# Mutating a helical minibinder against a DUF985 protein

The target was a DUF985 domain-containing protein, or possibly one domain of it.

Target sequence: MKNINSKYWVKKLDLEPHIEGGYFKRIYQSEETIHLSNLPDYFKNKTNGENLEYRYICTSIYYLLEKGQVSKFHRIKSDETWHFYAGKPLNIYTIQNGELLTYLLGNNLENGESFQITVPKNTWFAAEPLGDYSLVGCTVSPGFEYVDFEMASFEDLKKDLIDLNLMNEDNNNNNNILKFISKVE

Its site combined strand residues (Tyr93, Leu100, Ala126), helical residues (Phe154, Leu157, Leu161) and loop residues (Val70, Phe73, Leu166, Met167). The binder had 64 residues and faced the site with two helices.

Starting binder: SMTPEERKKELEEMLEFIGEMRAEMEKIKKEDGLKSEKSRKKYNNLAIILGFLDRYAEELAAEQ

Backbone model:
């Protein structure tokens, strides 16, 4: 028997290339919406273009990453739950409370993999497959809209690396990163 | 859209920062040979971030 590969899923599920990397398809979008005035105030912050007056209550997608593809560091204003479906396990990296955390999404619980992982709202996160591909589902509530999407810049990551205390131990007196902290004030 | 001058400046700053990250990783490795869980976690976390920064730098350089 031959192994199922990523091209099988791309064709079978009619997945499209994703602008941030990999392949995706929106498979669910609720009929109901919620008005911006009934959401937490941070939804009103202008992030990416003109804001929308409403969000769908829930959206979900299929998402597939092949070896060498990544979901780059980004954030949205909603929680995002990732569900493992097929392939090899996938790392999800988050930057939370001054720490880089690694979560292992997969179906081998003996190996410490979890079937699903929720990334909290307003959290920088990235993902990469650990083998030939990973097929997952991503569910977002309030629903995903590109107006809430932020790709992390170099300055965003540099700032969070300083907050993670990864670069500022014994180099405080001579570390260029500490100079950047004082400038950002 | 950044101008060519702005892209070149950001690329230079990013490459300098990447160099500083590599130096910090080597410093951690020299201090205790990655024997402690704390040093391994820090080293591995820097390696993860470095991998994403290398991708950003490659993309920025390709736009030159």
């Amino acid at each position: 028997m031959k192994n199922i590969n990523s091209k099988y899923w791309v064709k079978k599920l009619d997945l499209e290339p994703h602008i941030e990397g990999g392949y995706f398809k929106r498979i669910y979008q609720s009929e109901e919406t919620i008005h911006l005035s009934n959401l937490p105030d941070y939804f009103k912050n202008k992030t990416n273009g003109e804001n929308l007056e409403y969000r769908y209550i829930c959206t979900s997608i299929y998402y597939l990453l092949e070896k060498g593809q990544v979901s780059k560091f980004h954030r949205i204003k909603s929680d995002e739950t990732w569900h493992f479906y097929a392939g090899k396990p996938l790392n999800i990296y988050t930057i939370q409370n001054g720490e880089l955390l690694t979560y292992l999404l997969g179906n081998n619980l003996e190996n410490g993999e979890s079937f699903q992982i929720t990334v909290p709202k307003n959290t920088w996160f990235a993902a990469e497959p650990l083998g030939d591909y990973s097929l997952v589902g991503c569910t977002v509530s309030p629903g995903f809209e590109y107006v809430d999407f932020e790709m992390a810049s170099f300055e965003d990551l540099k700032k969070d690396l300083i907050d993670l205390n990864l670069m500022n131990e014994d180099n405080n007196n001579n570390n260029n990163i500490l100079k950047f902290i004082s400038k950002v004030e | 859209s950044m101008t060519p001058e702005e892209r070149k400046k950001e690329l230079e700053e990013m490459l300098e920062f990447i160099g500083e990250m590599r130096a910090e990783m080597e410093k951690i490795k020299k201090e205790d040979g990655l024997k402690s869980e704390k040093s391994r976690k820090k080293y591995n976390n820097l390696a993860i971030i470095l991998g994403f920064l290398d991708r950003y730098a490659e993309e920025l350089a390709a736009e030159q």

All structures and effects on binding below were computed, not measured. Each candidate was compared with the parent sequence, meaning the best design up to that point.

## 1. Met21Val/Ile49Phe/Glu63Ala

Binder Met21, in helix 1, touched target Leu161 and Met167. In helix 2, binder Ile49 met target Phe73, Leu100 and Leu161, while binder Glu63 had no stable contact. Swapping in these mutations left a much weaker predicted binder, with no reliable bound structure. Valine may have been too short or phenylalanine too bulky, but neither was tested alone.

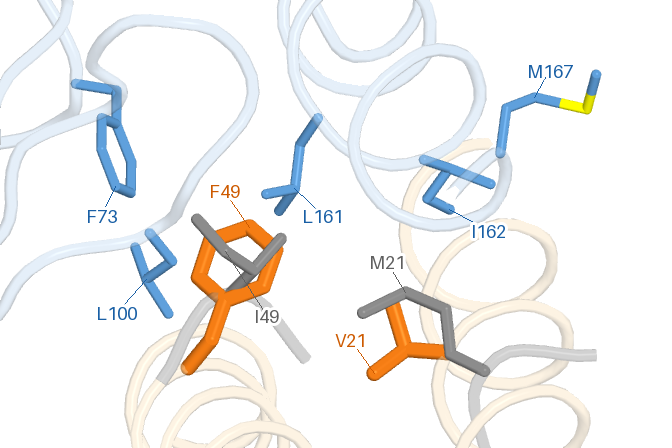
Ile49Phe and Met21Val near target Phe73, Leu100, Leu161 and Met167, with old side chains gray, new ones orange and target residues blue. Only one of the repeated predictions is pictured each time, with dashes for its possible hydrogen bonds; the text counts only contacts that most of the models share.

## 2. Ile48Ala/Ile49Phe/Tyr56Gln

In helix 2, binder Ile48 lay against target Tyr93 and Leu100, next to binder Ile49, and binder Tyr56 reached target Lys72 and Leu157. The mutations rendered the binder far less potent in the prediction, again without a dependable placement. Ile49Phe was a suspect in both candidates, although lost hydrophobic surface at 48 or 56 could also have been responsible.

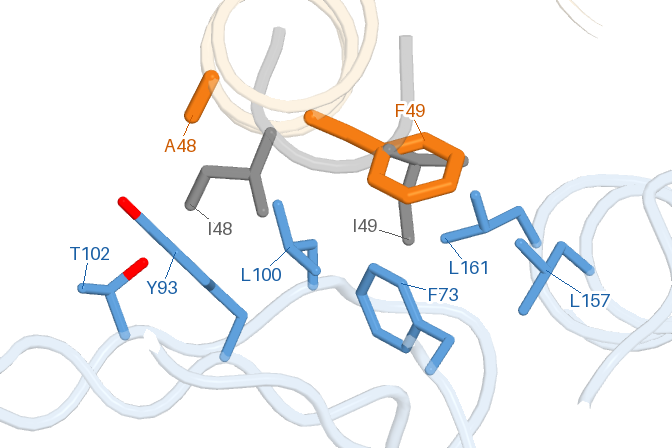
Ile49Phe and Ile48Ala near target Phe73, Tyr93, Leu100 and Leu161.

## 3. Ile48Met

Binder Ile48, which covered target Tyr93 and Leu100, was now changed alone. The candidate was flagged as probably much looser than the parent sequence and could not be placed with confidence. Methionine is also hydrophobic, so this strand surface seemed to need isoleucine's compact, branched shape.

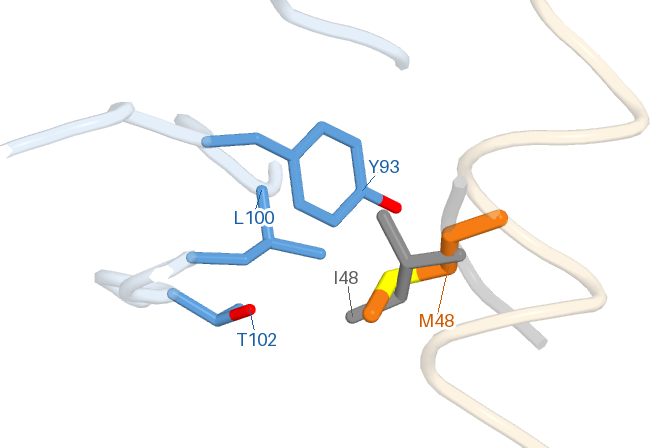
Ile48Met beside target Tyr93, Leu100 and Thr102.

## 4. Phe52Asp

Binder Phe52, in helix 2, sat among target Val70, Lys72, Phe73, Tyr93 and Ala126. Against the parent sequence, predicted binding was far weaker, and no trustworthy complex emerged. Aspartate would probably leave this largely nonpolar pocket unfilled and bury a charge in it.

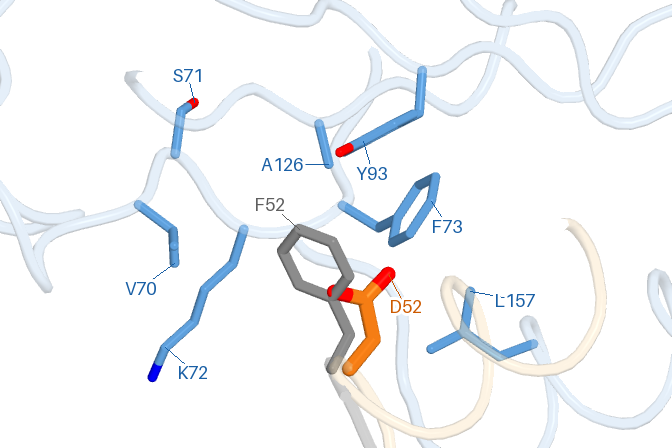
Phe52Asp, overlaid on the parent's pose, among target Val70, Lys72, Phe73, Tyr93 and Ala126.

## 5. Arg55Leu

Binder Arg55, in helix 2, hydrogen-bonded to the backbone of target Gly68 and touched target Val70. Relative to the parent sequence, the candidate was predicted to bind about the same, and it was not kept. Leucine retained the Val70 contact, suggesting that the hydrogen bond was dispensable.

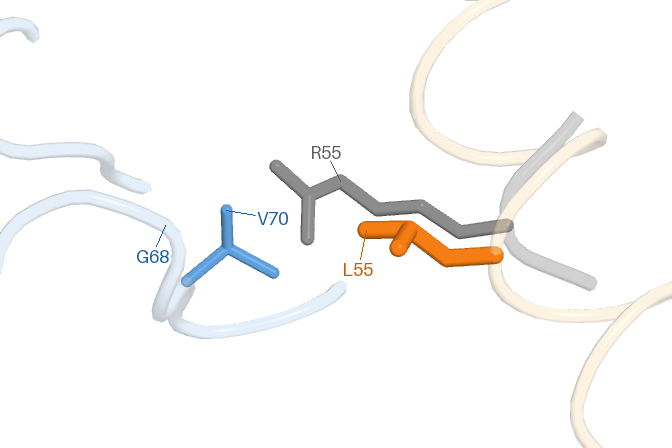
Arg55Leu beside target Gly68 and Val70.

## 6. Lys42Asn

Binder Lys42, in helix 2, touched target Leu166 and formed a salt bridge with target Glu169. The modelled hold was neither tighter nor looser, so the parent stayed. Asn42 made no lasting contact. Binder helix 1 gained contacts with target Phe154 and Phe180, while binder Met21 and Glu24 left target Met167, so gains and losses may have cancelled.

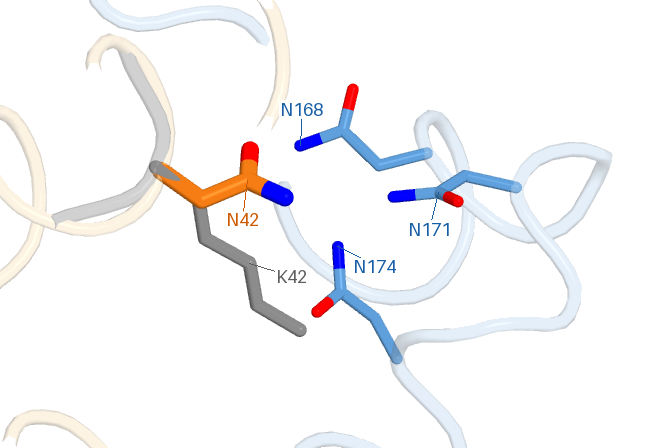
Lys42Asn near target Asn168, Asn171 and Asn174, with the old binder overlaid on the new pose.

## 7. Glu10Trp

Binder Glu10, in helix 1, only grazed target Phe154. Introducing tryptophan left a weaker predicted binder, although Trp10 reached target Phe154, Glu155 and Val184. The added contacts did not explain the decline, and they showed that touching more of the target need not help.

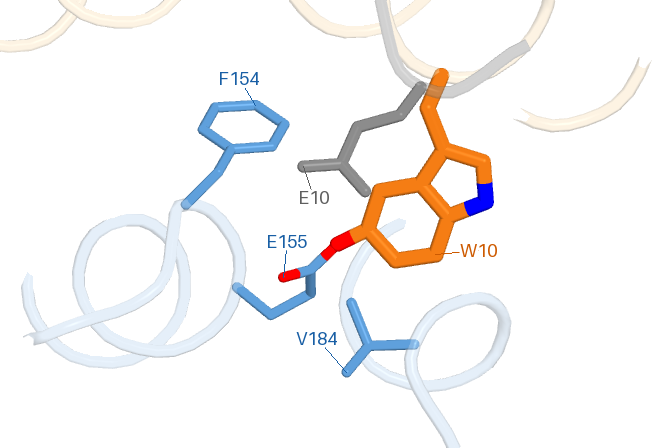
Glu10Trp beside target Phe154, Glu155 and Val184.

## 8. Ile49Met

Binder Ile49 occupied the hydrophobic patch formed by target Phe73, Leu100 and Leu161. Methionine rendered the binder more potent in the prediction, and this candidate became the parent sequence. Met49 kept the same partners, while binder Tyr56 gained a contact and a backbone hydrogen bond with target Ala152. A flexible, unbranched chain may have let helix 2 settle more closely, which a rigid phenylalanine might not allow.

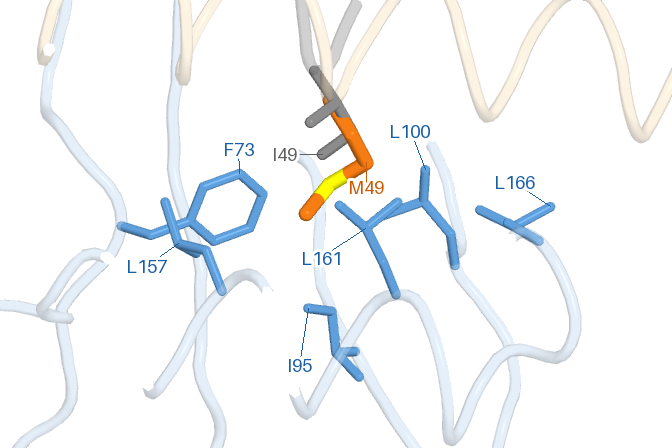
Ile49Met among target Phe73, Leu100, Leu157 and Leu161.

## 9. Leu15Val

Binder Leu15, in helix 1, made no regular contact with the target. The candidate came out as probably indistinguishable from the parent sequence and was set aside. Val15 also stayed clear of the target, which likely explained the tolerance.

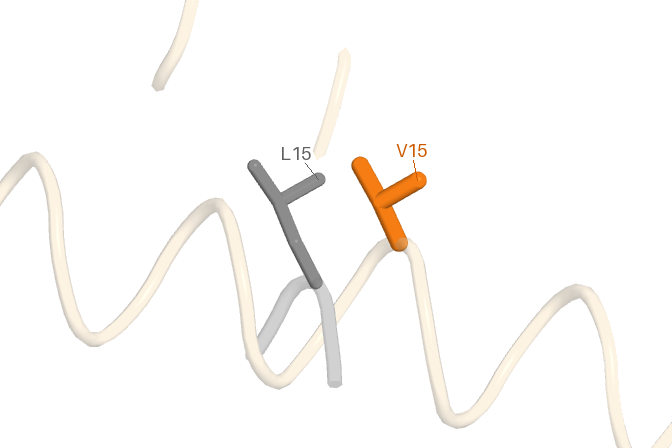
Leu15Val, with no target residue close enough to be drawn.

## 10. Glu10Tyr/Ile18Leu/Tyr56Met

In this parent, binder Glu10 touched target Phe154, and binder Ile18, in helix 1, lay off the interface. Binder Tyr56 contacted target Lys72, Ala152, Ser153 and Leu157, with its hydrogen bond to Ala152. Against the parent sequence, predicted binding was stronger, and all three mutations were carried forward.

Binder Tyr10 rested on target Phe154, Leu18 remained off the interface, and Met56 met target Ser153 and Phe154. Binder Met49 also reached target Leu157. The Ala152 hydrogen bond disappeared, as did binder Lys41's salt bridge with target Glu99 and binder Phe52's contact with target Lys72. Better packing around target Phe154 may have outweighed these losses, but no single mutation could be credited.

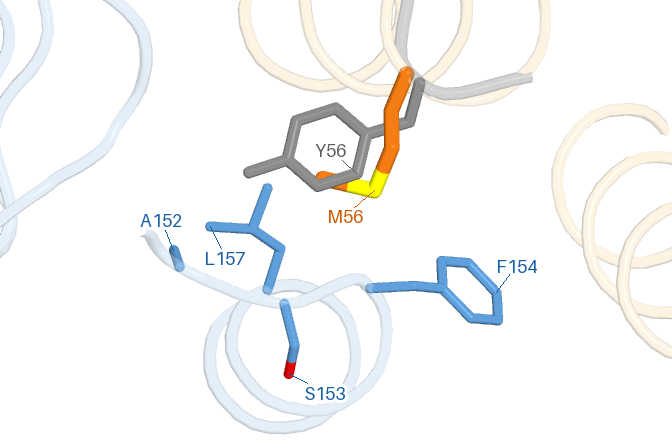
Tyr56Met near target Ala152, Ser153, Phe154 and Leu157, with the old binder overlaid on the new pose.

## 11. Lys9Glu/Glu20Arg/Phe52His

In helix 1, binder Lys9 had no stable partner, and binder Glu20 lay near the like charge of target Asp170. Binder Phe52 touched target Val70, Phe73, Tyr93 and Ala126. Relative to the parent sequence, the candidate was predicted to bind far worse. Glu9 made no contact, Arg20 formed a salt bridge with target Asp170, and His52 retained only target Phe73. As with aspartate, a smaller, more polar residue at 52 was the likeliest cause, though it was not isolated here.

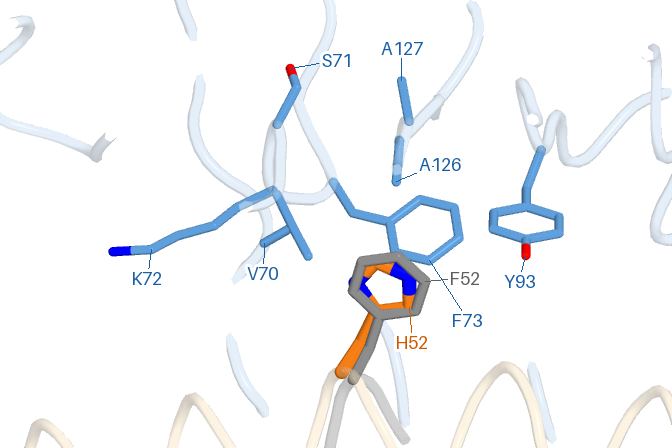
Phe52His among target Val70, Phe73, Tyr93 and Ala126.

## 12. Glu20Gln/Glu63Gln/Gln64Leu

Binder Glu20 faced target Asp170, while binder Glu63 and Gln64, at the C-terminus, had no steady partners. The computed hold was essentially unchanged, and the mutations were dropped. Gln20 brushed target Met167, and the terminal residues remained free. The like-charge pairing had apparently cost little.

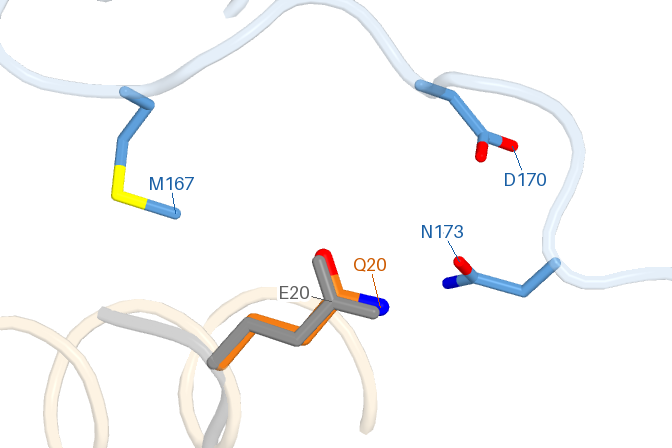
Glu20Gln near target Met167, Asp170 and Asn173.

## 13. Lys27Glu

Binder Lys27, in helix 1, did not engage the target. Swapping in glutamate left an about equally good predicted binder, and the parent was retained. Glu27 made no contact either. Binder Lys41 regained its salt bridge with target Glu99, which suggested that this pair contributed little.

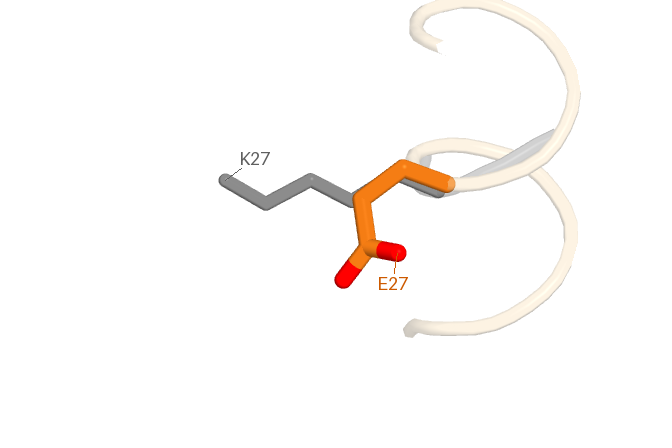
Lys27Glu, with no target residue close enough to be drawn.

## 14. Glu6Tyr

Binder Glu6, early in helix 1, leaned on target Phe180. Tyrosine rendered the binder far less potent in the model. Tyr6 held no contact, and the pose shifted. Binder Phe17 exchanged target Leu161 and Met167 for Leu157 and Ile162, binder Met21 lost target Leu161, and binder Glu20 met target Lys158. The displaced hydrophobic packing probably caused the loss, though the contacts did not show why tyrosine triggered it.

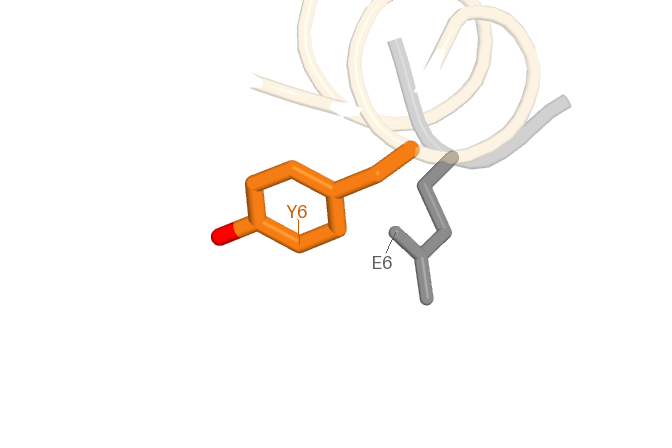
Glu6Tyr, with the old binder overlaid on the new pose and no target residue close enough to be drawn.

## 15. Leu53Asn

Binder Leu53, in helix 2, sat against target Phe154 and Leu157. The candidate was flagged as probably far looser than the parent sequence, with no credible bound arrangement. Asparagine is similar in size, so placing its polar amide in a hydrophobic patch was the likely problem.

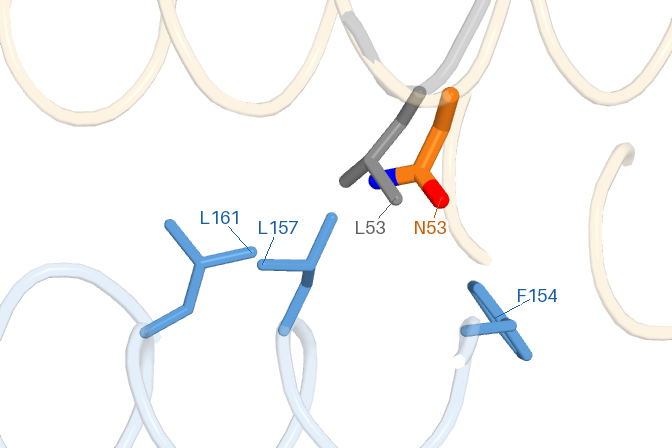
Leu53Asn, overlaid on the parent's pose, near target Phe154, Leu157 and Leu161.

## What the predictions favored

The best design was candidate 10, carrying Glu10Tyr/Ile18Leu/Ile49Met/Tyr56Met. Its interface was modelled with confidence, and it was predicted to bind far better than the start.

Final binder: SMTPEERKKYLEEMLEFLGEMRAEMEKIKKEDGLKSEKSRKKYNNLAIMLGFLDRMAEELAAEQ

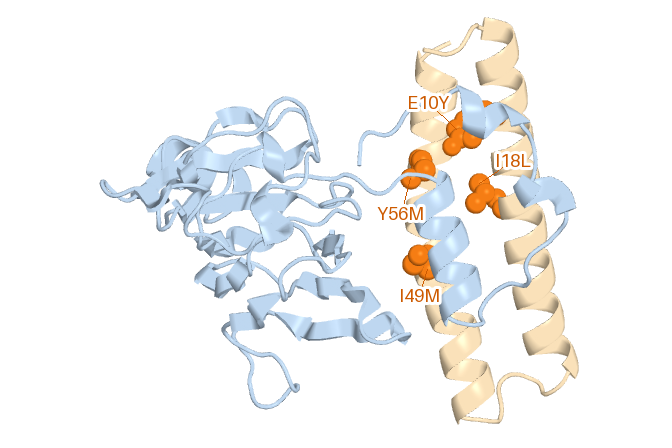
The final complex, with the target pale blue, the binder pale orange and side chains that differ from the start as orange spheres.

The predictions favored a closely fitted hydrophobic face on binder helix 2: branched Ile48 on target Tyr93 and Leu100, flexible Met49 among target Phe73, Leu100, Leu157 and Leu161, aromatic Phe52 in the pocket by target Val70 and Phe73, and aliphatic Leu53 on target Phe154 and Leu157. In helix 1, binder Met14, Phe17 and Met21 covered target Phe154, Leu161 and Met167, though none was varied alone. Binder Tyr10 and Met56 flanked target Phe154 and were supported only together with Leu18.

The predictions disfavored polar residues at binder positions 52 and 53, methionine at 48, tryptophan at 10, tyrosine at 6 and, less certainly, phenylalanine at 49. Peripheral salt bridges and hydrogen bonds appeared to matter much less than the shape of the nonpolar side chains.